Interviewer: The starting design is a nanobody against a bacterial DUF4878 domain-containing protein.

The target sequence is: MKTRGLISRQVGSYGAATVLSVLTLAVFAYSKDTGPESTVRRYHQSIIDGEISDLAKVTIGTDGAQEQLRMIVTGALRQSEGVTLGRVRQDGREAYADVVYVLPGGRGMTTLRFMVRKPNLKWKIDSEGTLRLLSRMNQFE

The nanobody sequence is: QVQLQESGGGLVQAGGSLRLSCAASGNTDEVNGIGWYRQAPGKEREFVAAIINERLTVYADSVKGRFTISRDNAKNTVYLQMNSLKPEDTAVYYCASIGGEYWGQGTQVTVSS

This is the structural model for those sequences.
């Protein structure tokens, strides 16, 4: 019995998510609309849509840190069949948001933890803080 | 404290290959995500590749398909296999923790045309 879906074979070439990734991200975006969750969703959606100017609106940090984080998340999205929001823990103007990337071929999942801060009226991803968390990823998995 | 030491750089003709090594020592439990960065003369340092965990590797578009990052946990060493080298790959290559907390001293890679 064949179980092949209508999955795009160009996932890795364009930085776009697979068909499964798009469906998961649609549910992801629909389920949360405020606070740090919305910020993380907009960040991922901006990368999927190729809207680089929108990334700057939802991140803080040096240009180098923002670029490095963008490249890491782009790579994660290119390698995954789906992405979903995991645990989010908020304490005042700081939050940690787990994003779970579903790997192809039933190989399980990998999680990246984002540091999100509210330095003024809007939540933004702290790119330097997030990179430091990614540097120590073994404590999350 | 973590110390990172690169090795494997050198001079190679275009089309050739090199493997860089990044040996980690000290409190290596504090560093799991390791990246390779490079800086050519007169340019800003740029991201090349990272291995964040055993399942996630990421590459800059300029090196994707030519470079492969890998890890040997028994040796606490991260490797960068560089194939199909081009003159524009000429740079000092650094390994570093992704968060920028620990940096190696750098190793020169020179690709002649």
């Amino acid at each position: 019995m064949k179980t092949r879906g209508l999955i795009s074979r160009q996932v890795g070439s364009y930085g776009a998510a697979t068909v499964l990734s798009v469906l998961t991200l649609a549910v992801f975006a629909y389920s949360k609309d405020t606070g740090p969750e919305s910020t993380v969703r907009r960040y991922h959606q901006s990368i999927i849509d190729g809207e680089i100017s929108d990334l700057a609106k939802v991140t803080i940090g040096t240009d180098g840190a923002q670029e490095q984080l963008r490249m890491i998340v782009t790579g994660a999205l290119r390698q995954s069949e789906g992405v979903t929001l995991g645990r989010v823990r908020q304490d005042g103007r700081e939050a940690y948001a787990d994003v779970v990337y579903v790997l192809p071929g039933g190989r399980g999942m990998t999680t990246l933890r984002f540091m999100v801060r509210k330095p003024n009226l809007k939540w933004k991803i702290d790119s330097e803080g997030t990179l430091r968390l990614l540097s120590r990823m073994n404590q999350f998995e | 404290q973590v110390q990172l030491q690169e090795s494997g750089g050198g001079l190679v003709q275009a089309g050739g290959s090199l493997r860089l090594s990044c040996a980690a020592s000290g409190n290596t439990d504090e560093v799991n995500g390791i990246g390779w960065y490079r800086q050519a003369p007169g340019k800003e340092r740029e991201f090349v590749a990272a291995i964040i965990n055993e399942r996630l590797t990421v590459y800059a578009d300029s090196v994707k398909g030519r470079f492969t990052i890998s890890r040997d946990n028994a040796k606490n060493t991260v490797y960068l296999q560089m194939n199909s080298l081009k003159p524009e790959d000429t740079a000092v290559y650094y390994c570093a923790s992704i968060g920028g907390e620990y940096w190696g001293q750098g190793t020169q890679v020179t690709v002649s045309s």

How does it sit?

Designer: Every structure and binding outcome here is computed rather than measured. Numbering is sequential along each chain, with no antibody scheme.

In the binder's CDR2 loop, Ile52, Leu56 and Val58 cover a hydrophobic patch formed by target Ile72, Gly75, Ala76 and Leu112. The CDR1 backbone hydrogen-bonds to target Ser135. In CDR3, Ile98 rests against target Leu131 and Ser135, while framework Tyr37 and Phe47 meet target Gln68 and Met71.

Interviewer: With Ile52 to Trp and Gly99 to Ile, does the binder become less sticky?

Designer: Yes, far less sticky, by prediction. Ile52 originally touches target Ile72, and Gly99 grazes target Leu131, Arg132 and Ser135. The variant cannot be placed reliably, so crowding by either larger side chain is only a guess.

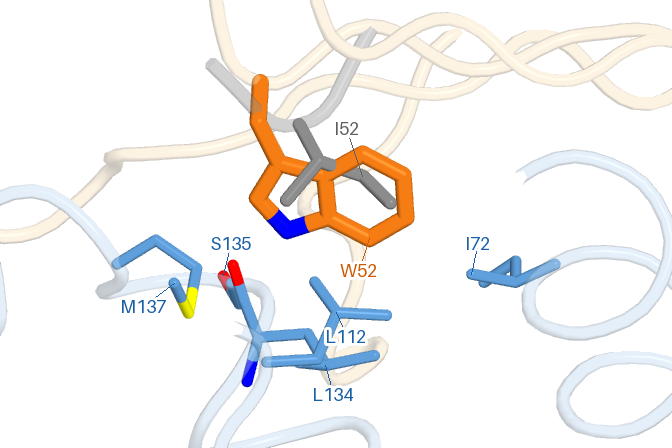
Ile52 to Trp is overlaid on the earlier pose near target Ile72 and Leu112, with the old side chain gray, the new orange and target residues blue. These views use one predicted model apiece and draw its polar contacts as dashes; the text counts only contacts that most of the models share.

Interviewer: Does Ile52 to Val make the association less stable?

Designer: No, the modelled association becomes more stable, making this the incumbent, the best design so far. Valine keeps the contact with target Ile72 using one carbon fewer, while binder Ile98 loses a backbone hydrogen bond to target Gln68. The smaller residue may fit more easily, but the contacts don't explain the gain.

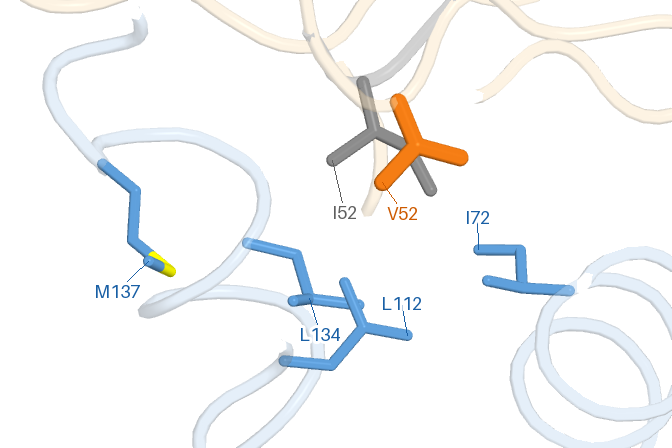
Ile52 to Val is shown with target Ile72, Leu112, Leu134 and Met137.

Interviewer: What is the expected outcome of Ile98 to Val?

Designer: Probably diminished binding, so Ile98 stays. Valine touches target Leu131 and Ser135, but gives up isoleucine's contact with Ile72 and backbone hydrogen bond to Ser135. Its shorter reach may matter in this setting.

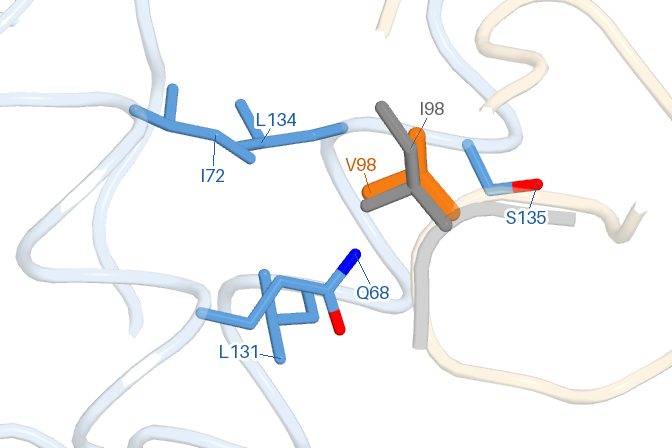
Ile98 to Val is shown with target Ile72, Leu131 and Ser135.

Interviewer: Would Leu56 to Ile with Val58 to Ala bind less well than the incumbent?

Designer: No, it is predicted to bind better, and both substitutions carry forward. Ile56 retains target Ala76 and Leu112 and adds Thr110. Ala58 retains target Ile72 and trades Gly75 for Met71. Binder Asn32 and Asn53 gain hydrogen bonds to the target backbone, though Asp61 loses its salt bridge with target Arg78. The reshaped loop may seat better, but neither substitution can take sole credit.

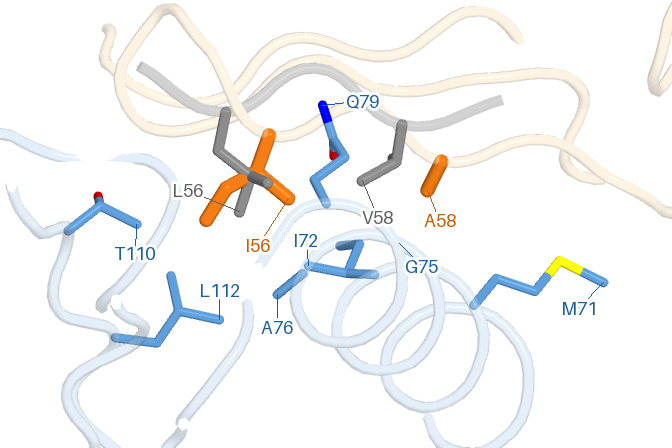
Leu56 to Ile and Val58 to Ala are shown with target Met71, Ile72, Ala76 and Thr110.

Interviewer: Should Thr57 to Leu with Tyr59 to Val be avoided?

Designer: Yes, predicted binding drops. Leu57 keeps the backbone hydrogen bond to target Gln79 and also leans against that residue, while Val59 loses tyrosine's glancing contact with target Met71. Either substitution could be responsible.

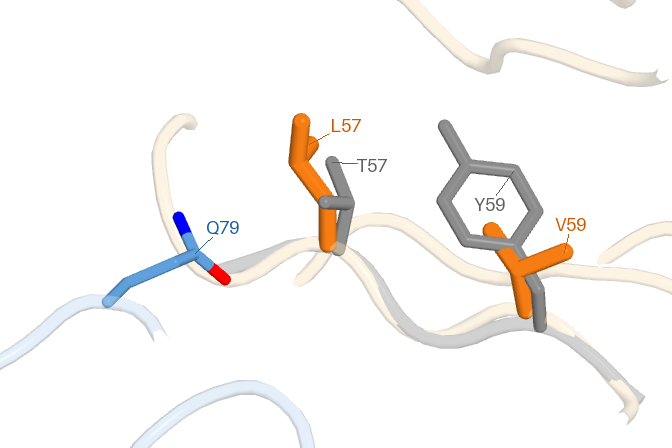
Thr57 to Leu and Tyr59 to Val are shown with target Gln79.

Interviewer: Is the binder less sticky with Asp29 to Glu and Thr57 to Leu?

Designer: Yes, it is modelled as less sticky. Glu29 makes fuller contact with target Met137, and Leu57 still bonds to target Gln79, so the contacts offer no clear cause. Leu57 appears in two weaker variants, which casts suspicion without isolating it.

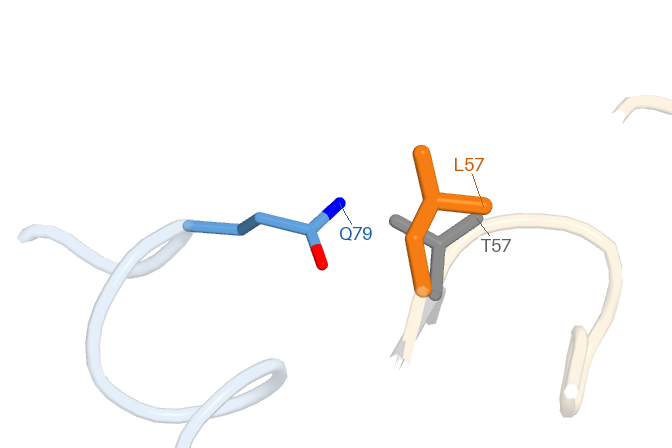
Thr57 to Leu is shown beside target Gln79.

Interviewer: Do Thr57 to Asn and Ala58 to Val destabilize the association?

Designer: Yes, the computed association is far less stable. Position 57 still bonds to target Gln79, and position 58 still touches target Met71 and Ile72. However, binder Arg55 switches hydrogen-bond partners and Ala60 leaves target Met71, suggesting that the loop shifts.

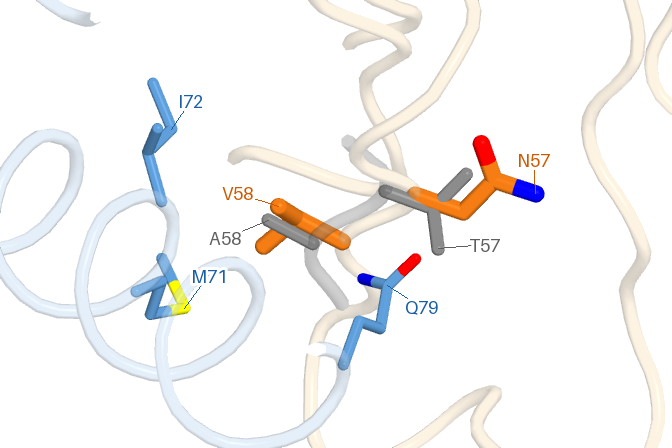
Thr57 to Asn and Ala58 to Val are shown with target Met71, Ile72 and Gln79.

Interviewer: What is expected from Arg55 to Val with Ile98 to Val?

Designer: Probably improved binding, and this variant becomes the incumbent. Val55 sheds a long, charged side chain and the contact with target Leu103, but keeps Thr110 and the backbone bond to Gln79. Val98 stays against target Leu134, leaves Ser135 and gains a backbone hydrogen bond to Gln68. Binder Gly33 and Glu101 add hydrogen bonds to target Leu134 and Ser135, respectively. Since Val98 alone fares worse in an earlier design, Val55 or the changed surroundings may explain the gain.

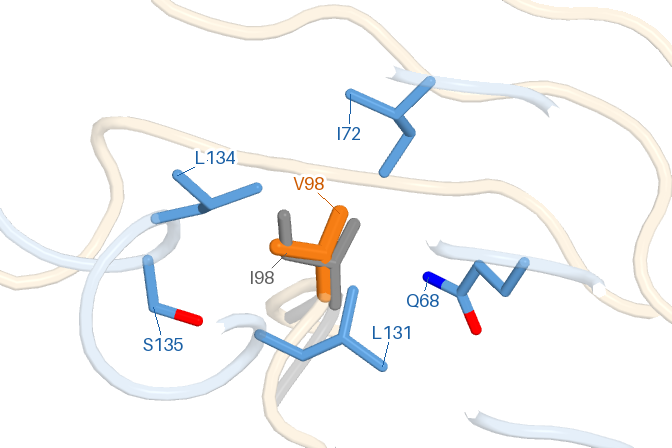
Ile98 to Val is shown with target Gln68, Leu134 and Ser135.

Interviewer: Would the Tyr59 to Trp variant bind less well?

Designer: No, about as well in the predictions, so Tyr59 stays. Where tyrosine brushes target Met71, tryptophan lies against Arg78, and binder Lys64 is no longer near that like charge. These apparently helpful changes bring no clear benefit.

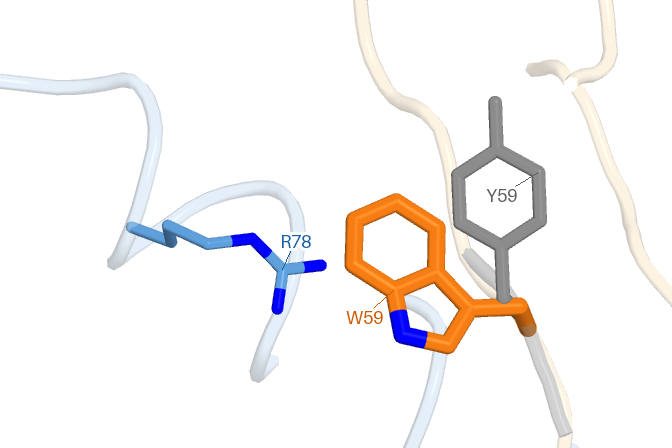
Tyr59 to Trp is shown beside target Arg78.

Interviewer: Should Gly99 to Ser be avoided?

Designer: Not necessarily; it is predicted to be neutral, and the incumbent stands. Serine touches target Arg132, while the hydrogen bonds from binder positions 99 and 101 to target Ser135 disappear. The gain and losses may cancel.

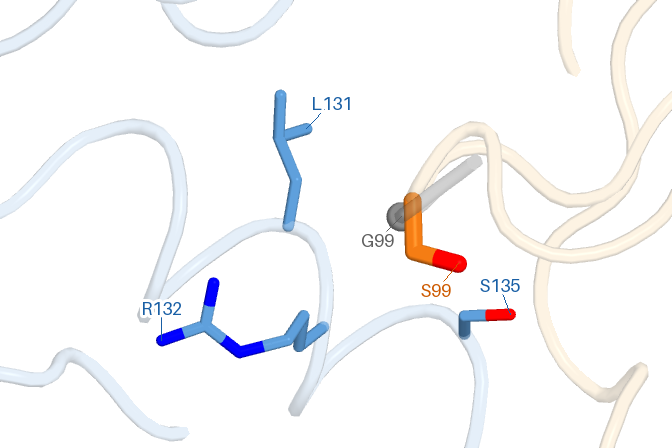
Gly99 to Ser is shown with target Leu131, Arg132 and Ser135.

Interviewer: Does Ala58 to Leu make the binder less sticky?

Designer: Yes, far less sticky in the model. Leucine touches the same target Met71 and Ile72, but framework Tyr37 and Phe47 lose their packing against target Gln68, and Gly33 loses its bond to target Leu134. The extra bulk plausibly props the binder away from the helix.

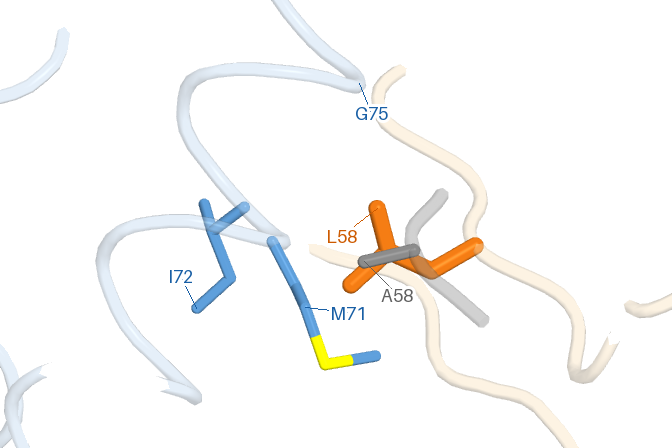
Ala58 to Leu is shown with target Met71, Ile72 and Gly75.

Interviewer: Does Val98 to Ile make the association less stable?

Designer: No, predicted stability is about the same, and Val98 stays. Isoleucine keeps target Leu134 and adds Ser135, but loses the backbone bond to Gln68. Because reversing this substitution costs little, Arg55 to Val probably accounts for their earlier joint gain.

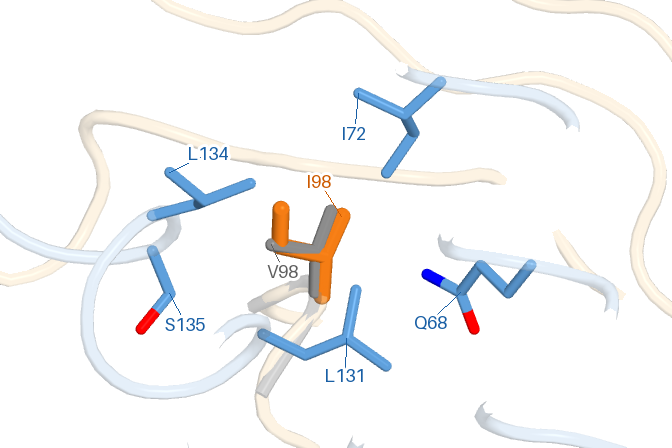
Val98 to Ile is shown with target Gln68, Leu134 and Ser135.

Interviewer: What is the expected outcome of Val55 to Pro with Thr57 to Gly?

Designer: Probably greatly diminished binding. Both positions keep their backbone bonds to target Gln79, but Pro55 touches target Leu103 instead of Thr110, and binder Val98 loses target Gln68 and Leu134. Proline restricts a backbone and glycine loosens it, so either could disturb the loop.

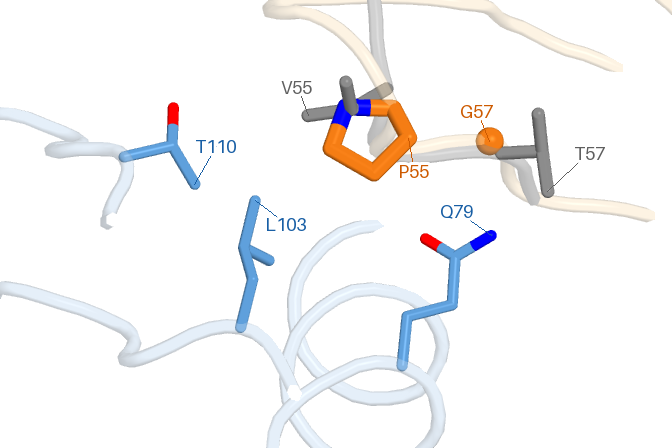
Val55 to Pro and Thr57 to Gly are shown with target Gln79, Leu103 and Thr110.

Interviewer: Would Gly99 to Leu bind less well than the incumbent?

Designer: Yes, it is predicted to bind far less well. Leucine reaches target Glu128, Leu131 and Arg132, but binder positions 99 and 101 lose their hydrogen bonds to target Ser135. Serine loses those harmlessly, so the likelier problem is a bulky hydrophobic group pressed against a partly charged surface.

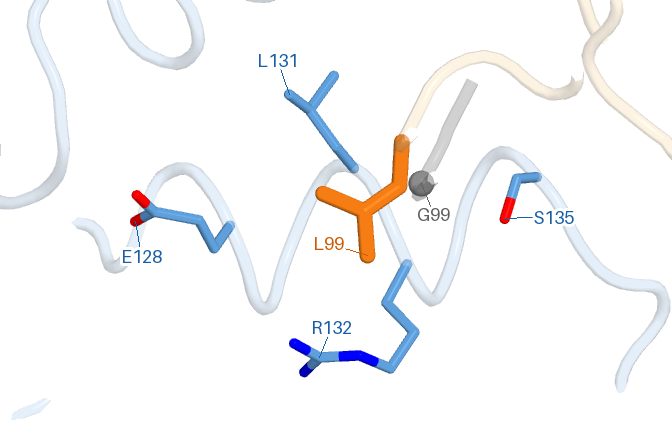
Gly99 to Leu is shown with target Glu128, Leu131, Arg132 and Ser135.

Interviewer: Should Asp29 to Gly with Gly99 to Leu be avoided?

Designer: Yes, computed binding drops sharply. Gly29 loses aspartate's backbone hydrogen bond with target Met137, and Leu99 again trades the bond to target Ser135 for the same neighbours. Leu99 alone causes a large drop, so Gly29's effect is unclear.

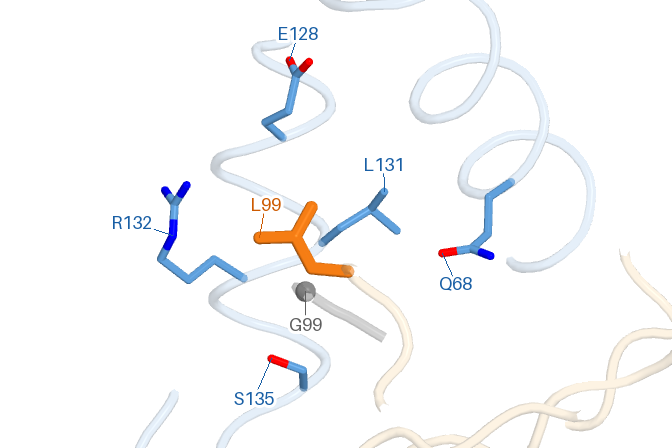
Gly99 to Leu is shown with target Gln68, Glu128, Leu131 and Arg132.

Interviewer: With Asn53 to Ser and Glu101 to Tyr, is the binder less sticky?

Designer: Yes, far less sticky, by prediction. The shorter Ser53 keeps a hydrogen bond to target Thr110 but misses the Thr111 backbone. Tyr101 loses glutamate's contact with target Arg132 and its bond to Ser135. Either polar loss could matter.

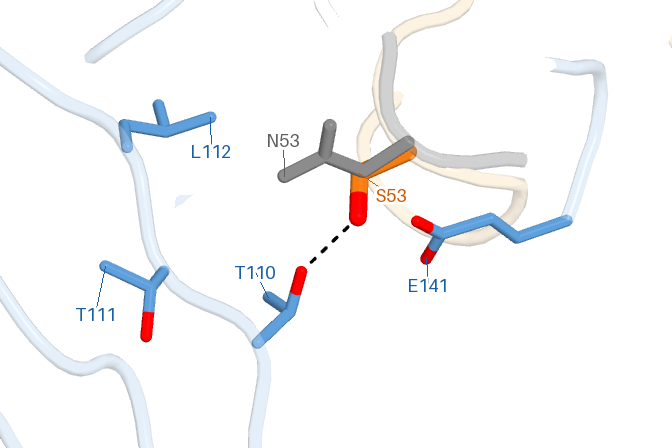
Asn53 to Ser is shown with target Thr110, Thr111 and Leu112.

Interviewer: Which design is best overall?

Designer: The one carrying Ile52 to Val, Arg55 to Val, Leu56 to Ile, Val58 to Ala and Ile98 to Val. It is predicted to bind far better than the start, with a confidently modelled interface.

Its sequence is: QVQLQESGGGLVQAGGSLRLSCAASGNTDEVNGIGWYRQAPGKEREFVAAIVNEVITAYADSVKGRFTISRDNAKNTVYLQMNSLKPEDTAVYYCASVGGEYWGQGTQVTVSS

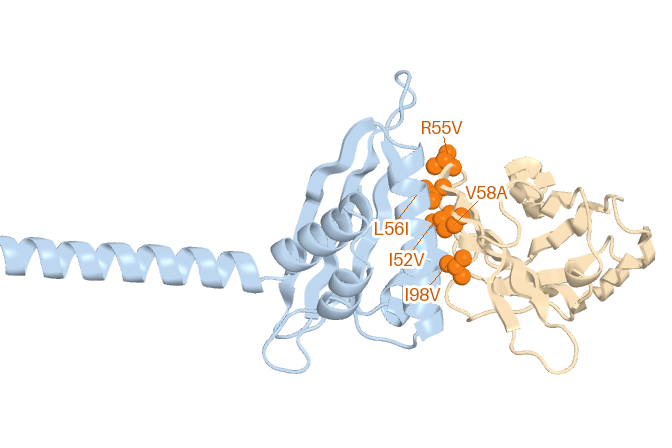
The final complex shows the target in pale blue and the binder in pale orange, with substituted side chains as orange spheres.

Interviewer: What does this target want from a binder?

Designer: The predictions favor compact hydrophobic residues over target Met71, Ile72, Ala76 and Leu112: valine at binder position 52, and isoleucine at 56 paired with alanine at 58. They favor valine at 55, accept valine or isoleucine at 98 in the final setting, and allow glycine or serine at 99.

Around that core, the favored design keeps hydrogen bonds from the CDR1 backbone to target Leu134, Ser135 and Met137, and from the CDR2 backbone to target Gln79. Binder Tyr37, Asn53 and Glu101 supply polar side chains for target Gln68, Thr110 and Ser135, respectively.

The predictions argue most clearly against leucine at binder positions 58 and 99. They also discourage replacing binder Thr57, Asn53 or Glu101, though that evidence comes only from paired substitutions.